# Tuning a minibinder against a bacterial DUF1643 protein

The target is a bacterial DUF1643 domain-containing protein, and the binder is a 75-residue minibinder.

Target sequence: MEWIYENSEDNKCRYVLGIEGKNPLLCFGVNPSTAEAGVLDNTMKSVDRIAKNSGYDSWIMLNLYPQRATNPNDMDLNMNEKIFEENLKWIRKTICNGKFDIWAAWGTLIEKRGYLWDSLRAIVEIVESNNCRWISFGKKTKYGHPHHPLFLRADEKYEEFDIYKYVK

Starting binder: SLEAELKARFDEDTFYAAMMEDDDDEILQFLRIHYENQAGDNGQKNLHFSAAEEAAMEAAIAKTFAVLQELKRQQ

The target's site spans helices and loops. It includes polar Asn42 and Thr43, nonpolar Pro72, Leu150, Phe151 and Leu152, and positively charged Lys45, Arg49, Lys112, Lys142 and Arg153.

All structures and binding effects here are computed predictions, not laboratory measurements. Each trial alters the template, meaning the best design so far.

## Trial 1

Problem: Binder Glu21, in a loop, rests against target Phe151. How does changing glutamate 21 to arginine fare against the template?

Solution: It is predicted to fare worse and is dropped. Arginine keeps that contact and hydrogen bonds to target Thr108 and His147, while hydrogen bonds elsewhere rearrange. Its positive charge may suit this basic site poorly.

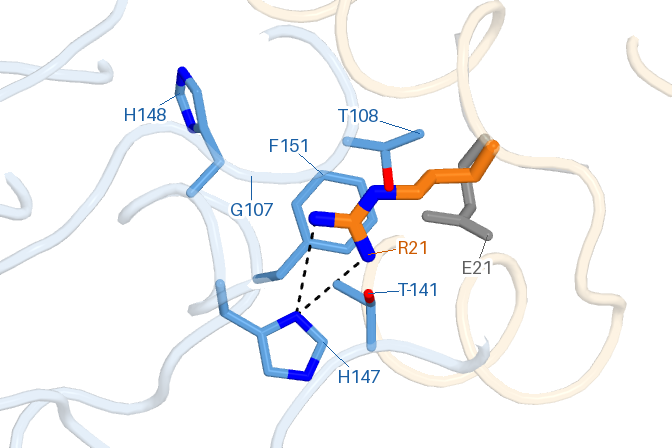
Glutamate 21 (gray) to arginine (orange), with target residues including Thr108, His147 and Phe151 in blue. Only one of the repeated predictions is pictured each time, with dashes for its possible hydrogen bonds; only those that persist from model to model count as bonds in the text.

## Trial 2

Problem: Binder Asn42, in helix 3, hydrogen bonds through its backbone to target Arg49. Does changing asparagine 42 to glutamine make a better or a worse binder?

Solution: Neither; predicted binding stays comparable, and the template stands. Glutamine only grazes target Arg49, suggesting that the hydrogen bond contributes little.

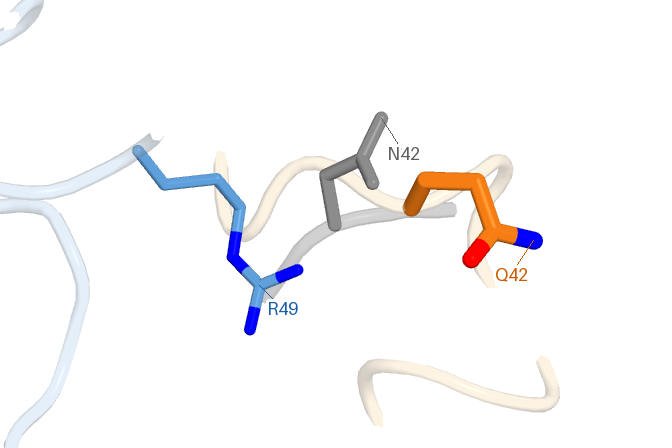
Asparagine 42 to glutamine, with target Arg49.

## Trial 3

Problem: Binder Phe30, in helix 3, lies against target Leu150 and Phe151. What is the expected effect of changing phenylalanine 30 to leucine?

Solution: It is expected to enhance binding greatly, and Leu30 joins the template. Leucine touches the same pair, while binder Ala17 now meets target Phe151 and binder Glu26 meets target His147. The smaller side chain probably lets its neighbours settle closer.

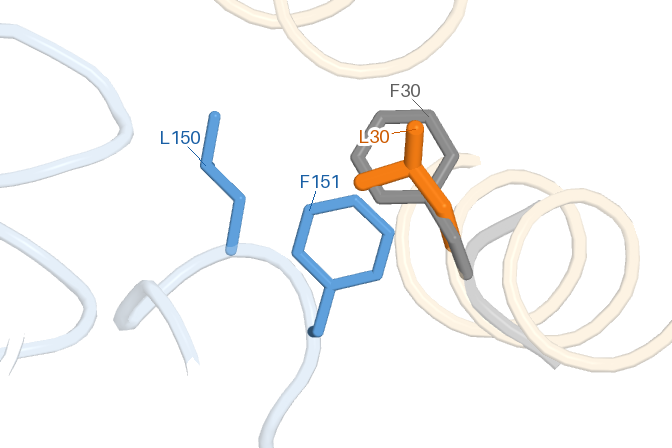
Phenylalanine 30 to leucine, with target Leu150 and Phe151.

## Trial 4

Problem: Binder Thr14 (helix 2) grazes target Asn42 and Leu150, Asp22 (loop) hydrogen bonds to target Tyr143, and Glu36 (helix 3) forms a salt bridge with target Arg153. Do threonine 14 to leucine, aspartate 22 to tryptophan and glutamate 36 to tryptophan together make binding poorer or stronger?

Solution: Predicted binding is far poorer, so all three are dropped. Leu14 contacts target Leu150, Trp22 target Lys142 and Tyr143, and Trp36 target Arg153. Removing two negative charges beside basic residues may hurt, though no single change can be blamed.

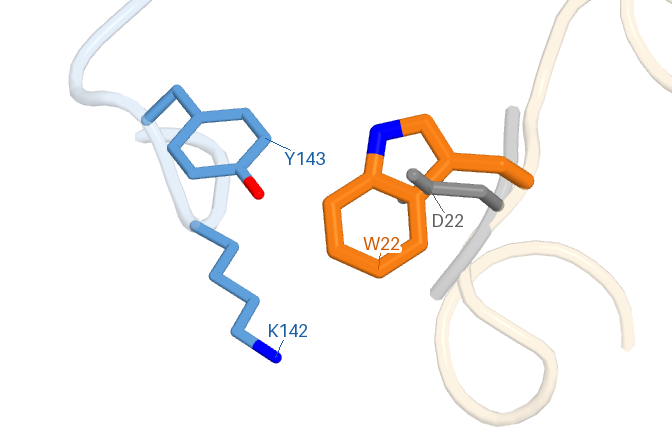
Aspartate 22 to tryptophan, with target Lys142 and Tyr143.

## Trial 5

Problem: Binder Gly40, in helix 3, has no lasting contact with the target. How does changing glycine 40 to leucine fare?

Solution: It is predicted to fare better, and Leu40 is kept. Leucine lies against target Arg49, binder Asp41 gains salt bridges to target Lys45 and Arg49, and binder Leu47 reaches target Arg153. Added packing probably helps, and replacing flexible glycine may steady the helix.

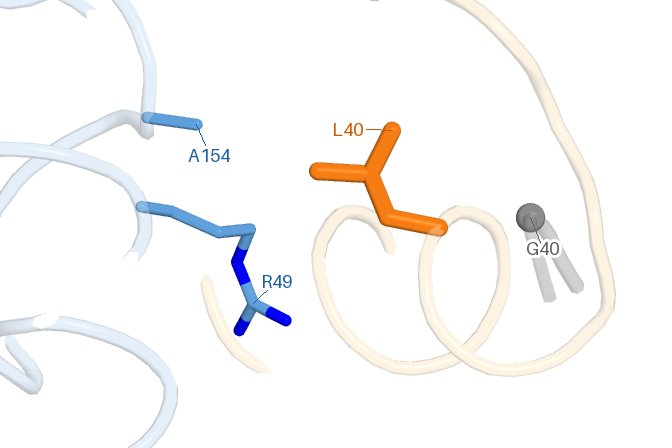
Glycine 40 to leucine, with target Arg49 and Ala154.

## Trial 6

Problem: Binder Leu30 sits against target Leu150 and Phe151. Does changing leucine 30 to valine make a better or a worse binder?

Solution: Neither, by prediction, so leucine stays. Valine keeps both contacts. This spot seems to suit either aliphatic side chain better than the bulkier phenylalanine.

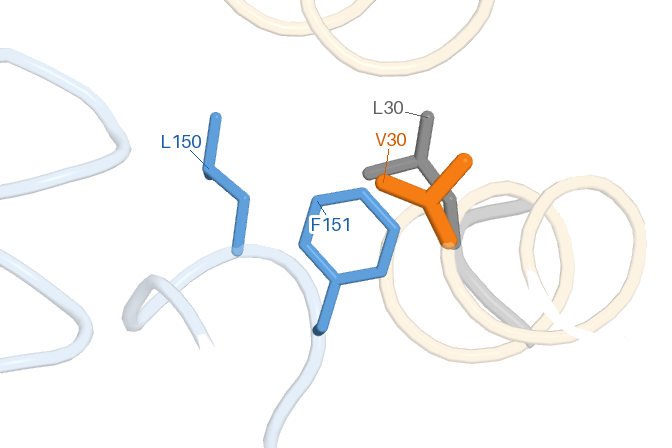
Leucine 30 to valine, with target Leu150 and Phe151.

## Trial 7

Problem: Binder Glu36 pairs with the opposite charge of target Arg153. What is the expected effect of changing glutamate 36 to lysine?

Solution: It is expected to diminish binding, so glutamate stays. Lysine finds no stable partner, and binder Leu47 also loses touch with target Arg153. The likely cause is trading attraction for repulsion.

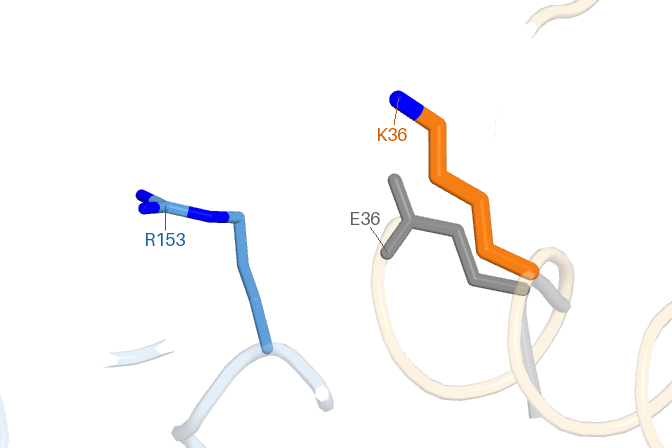
Glutamate 36 to lysine, with target Arg153.

## Trial 8

Problem: Binder Leu40 leans on target Arg49. After changing leucine 40 to alanine, does the variant bind more poorly or more strongly?

Solution: It is predicted to bind more poorly, and leucine remains. Alanine loses that contact, and binder Asp41 and Leu47 lose contacts too. Since alanine also favors helices, leucine's advantage probably comes mainly from its reach.

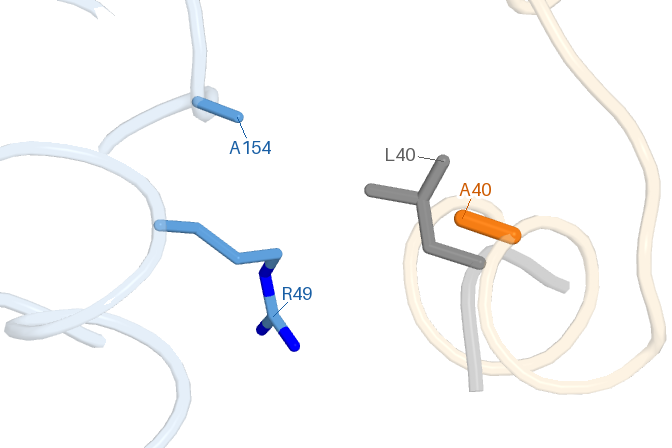
Leucine 40 to alanine, with target Arg49 and Ala154.

## Trial 9

Problem: Binder Glu21 now only brushes target Thr108 and Phe151. How does changing glutamate 21 to isoleucine fare?

Solution: It is predicted to fare about equally and is not kept. Isoleucine nestles against both residues, but binder Glu26 shifts away from target His147 toward target Thr141 and Lys142. Gains and losses may cancel.

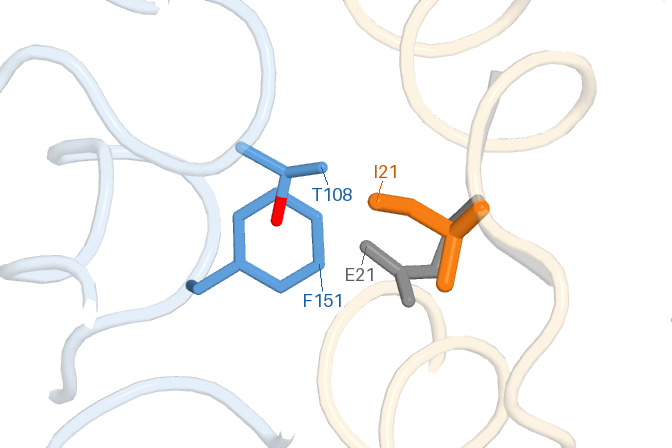
Glutamate 21 to isoleucine, with target Thr108 and Phe151.

## Trial 10

Problem: Binder Phe10 (helix 1) has no stable target contact, Asp11 (loop) hydrogen bonds to target Asn42, and Ile33 (helix 3) touches target Phe151, Leu152 and Arg153. Do phenylalanine 10 to leucine, aspartate 11 to glycine and isoleucine 33 to valine make a better or a worse binder?

Solution: A better binder is predicted, and all three enter the template. The Leu10 backbone hydrogen bonds to target Asn42, which Gly11 merely grazes, and Val33 retains target Leu152 and Arg153. Binder Asp13 trades its hydrogen bond with target Ser33 for bonds to target Asn42. A more flexible loop might permit this rearrangement, but the changes' contributions cannot be separated.

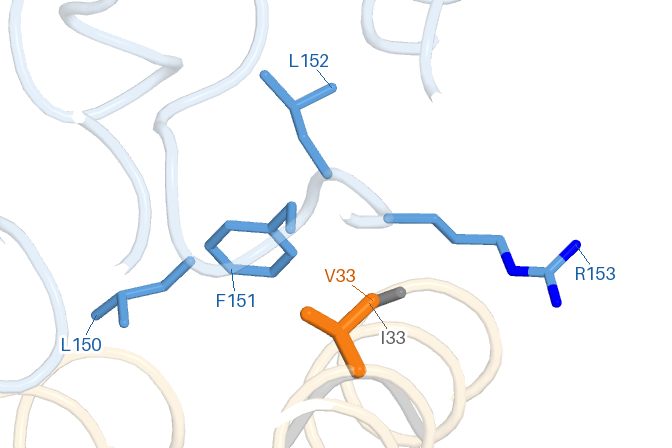
Isoleucine 33 to valine, with target Leu150, Phe151, Leu152 and Arg153.

## Trial 11

Problem: In helix 2, binder Asp13 hydrogen bonds to target Asn42 and Thr43 near the like-charged target Asp41, and Met20 touches target Pro72 and Lys112. Binder Asp25 (helix 3) has no regular target partner. What is the expected effect of aspartate 13 to glutamine, methionine 20 to aspartate and aspartate 25 to glutamate?

Solution: Essentially no effect is expected, and the template stands. Gln13 hydrogen bonds to target Asp41, Asn42 and Thr43, Asp20 forms a salt bridge with target Lys112, and Glu25 stays unengaged. Improved charge matching may be offset by lost packing and by binder Leu10 and Thr14 losing their bonds to target Asn42.

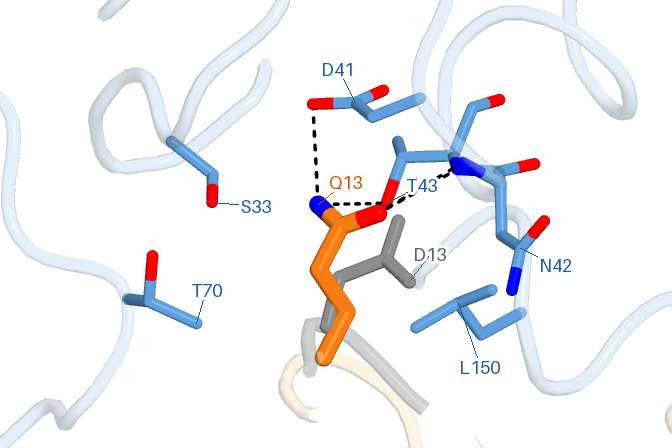
Aspartate 13 to glutamine, with target Ser33, Asp41, Asn42 and Thr43.

## Trial 12

Problem: Binder Val33 contacts target Leu152 and Arg153. Does changing valine 33 to arginine make binding poorer or stronger?

Solution: Computed binding is comparable, so valine stays. Arginine additionally reaches target Leu150 and Phe151 but brings positive charge near target Arg153, which may cancel the benefit.

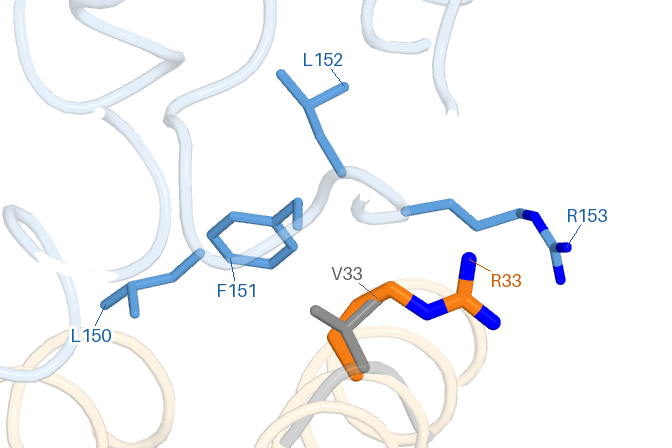
Valine 33 to arginine, with target Leu150, Phe151, Leu152 and Arg153.

## Trial 13

Problem: The backbone of binder Leu10 bonds to target Asn42, Glu36 pairs with target Arg153, and Asn37 (helix 3) skims target Arg49 and Ala154. How do leucine 10 to asparagine, glutamate 36 to glutamine and asparagine 37 to tryptophan fare together?

Solution: They are predicted to fare worse and are dropped. Asn10 keeps the backbone bond, and Trp37 contacts target Ser46, Arg49 and Ala154 and hydrogen bonds to the target's Leu152 backbone. Gln36, however, loses the salt bridge. That loss is a plausible cause given trial 7, although it is not isolated here.

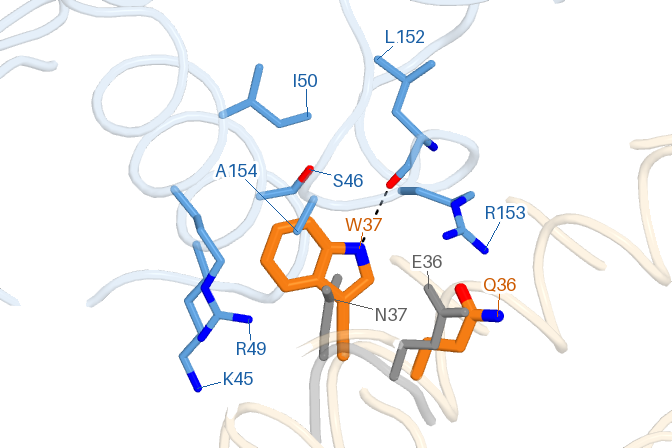
Asparagine 37 to tryptophan and glutamate 36 to glutamine, with target Ser46, Arg49, Leu152, Arg153 and Ala154.

## Trial 14

Problem: Binder Gln38, in helix 3, makes no sustained target contact. Does changing glutamine 38 to lysine make a better or a worse binder?

Solution: Neither; modelled binding is comparable, and the template is unchanged. Lysine also stays clear of the target, probably explaining why its charge matters little.

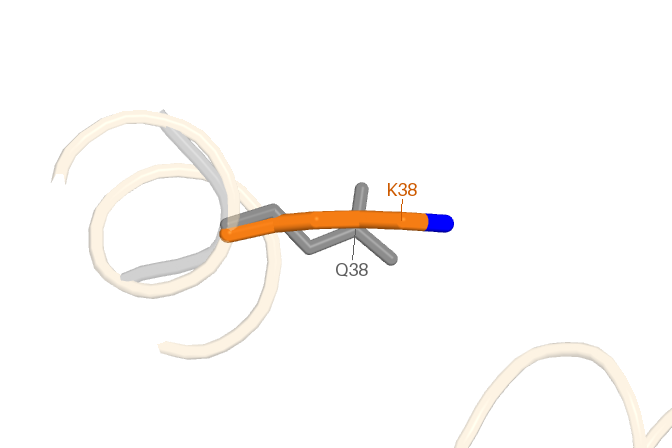
Glutamine 38 to lysine, with no target residue near enough to show.

## Trial 15

Problem: Binder Asp13 hydrogen bonds to target Asn42 and Thr43 and touches target Asp41 and Leu150. What is the expected effect of changing aspartate 13 to serine?

Solution: No appreciable effect is expected, and aspartate stays. Serine loses those bonds and only brushes target Ser33, Thr43, Thr70 and Leu150. Relief of repulsion from target Asp41 may compensate.

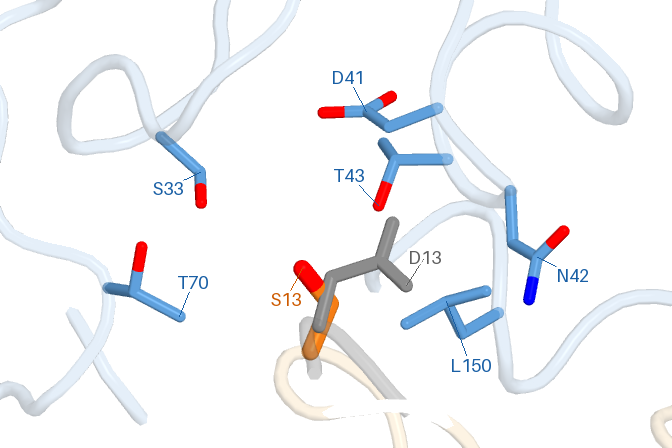
Aspartate 13 to serine, with target Ser33, Asp41, Asn42, Thr43, Thr70 and Leu150.

## What the predictions favor

The best design of the series, from trial 10: SLEAELKARLGEDTFYAAMMEDDDDEILQLLRVHYENQALDNGQKNLHFSAAEEAAMEAAIAKTFAVLQELKRQQ

It differs from the start by Leu10, Gly11, Leu30, Val33 and Leu40, and is predicted to bind far better, with a confidently modelled interface.

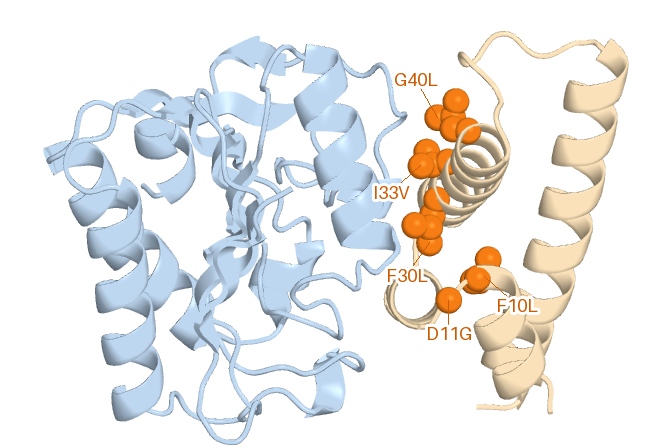
The final complex, with the target pale blue, the binder pale orange and side chains that differ from the start as orange spheres.

The clearest preferences lie along binder helix 3. The predictions favor leucine or valine at position 30 against target Leu150 and Phe151, leucine at 40 to reach target Arg49, and glutamate at 36 to pair with target Arg153. Binder Leu10, Gly11 and Val33 are favored as a group. Binder positions 13, 33, 38 and 42 tolerate the alternatives tried, even where hydrogen bonds are lost.

The predictions argue against phenylalanine at binder position 30, glycine or alanine at 40, and positive charge at 21 or 36. Overall, they favor moderately sized aliphatic side chains for packing and a well-placed negative charge facing target Arg153.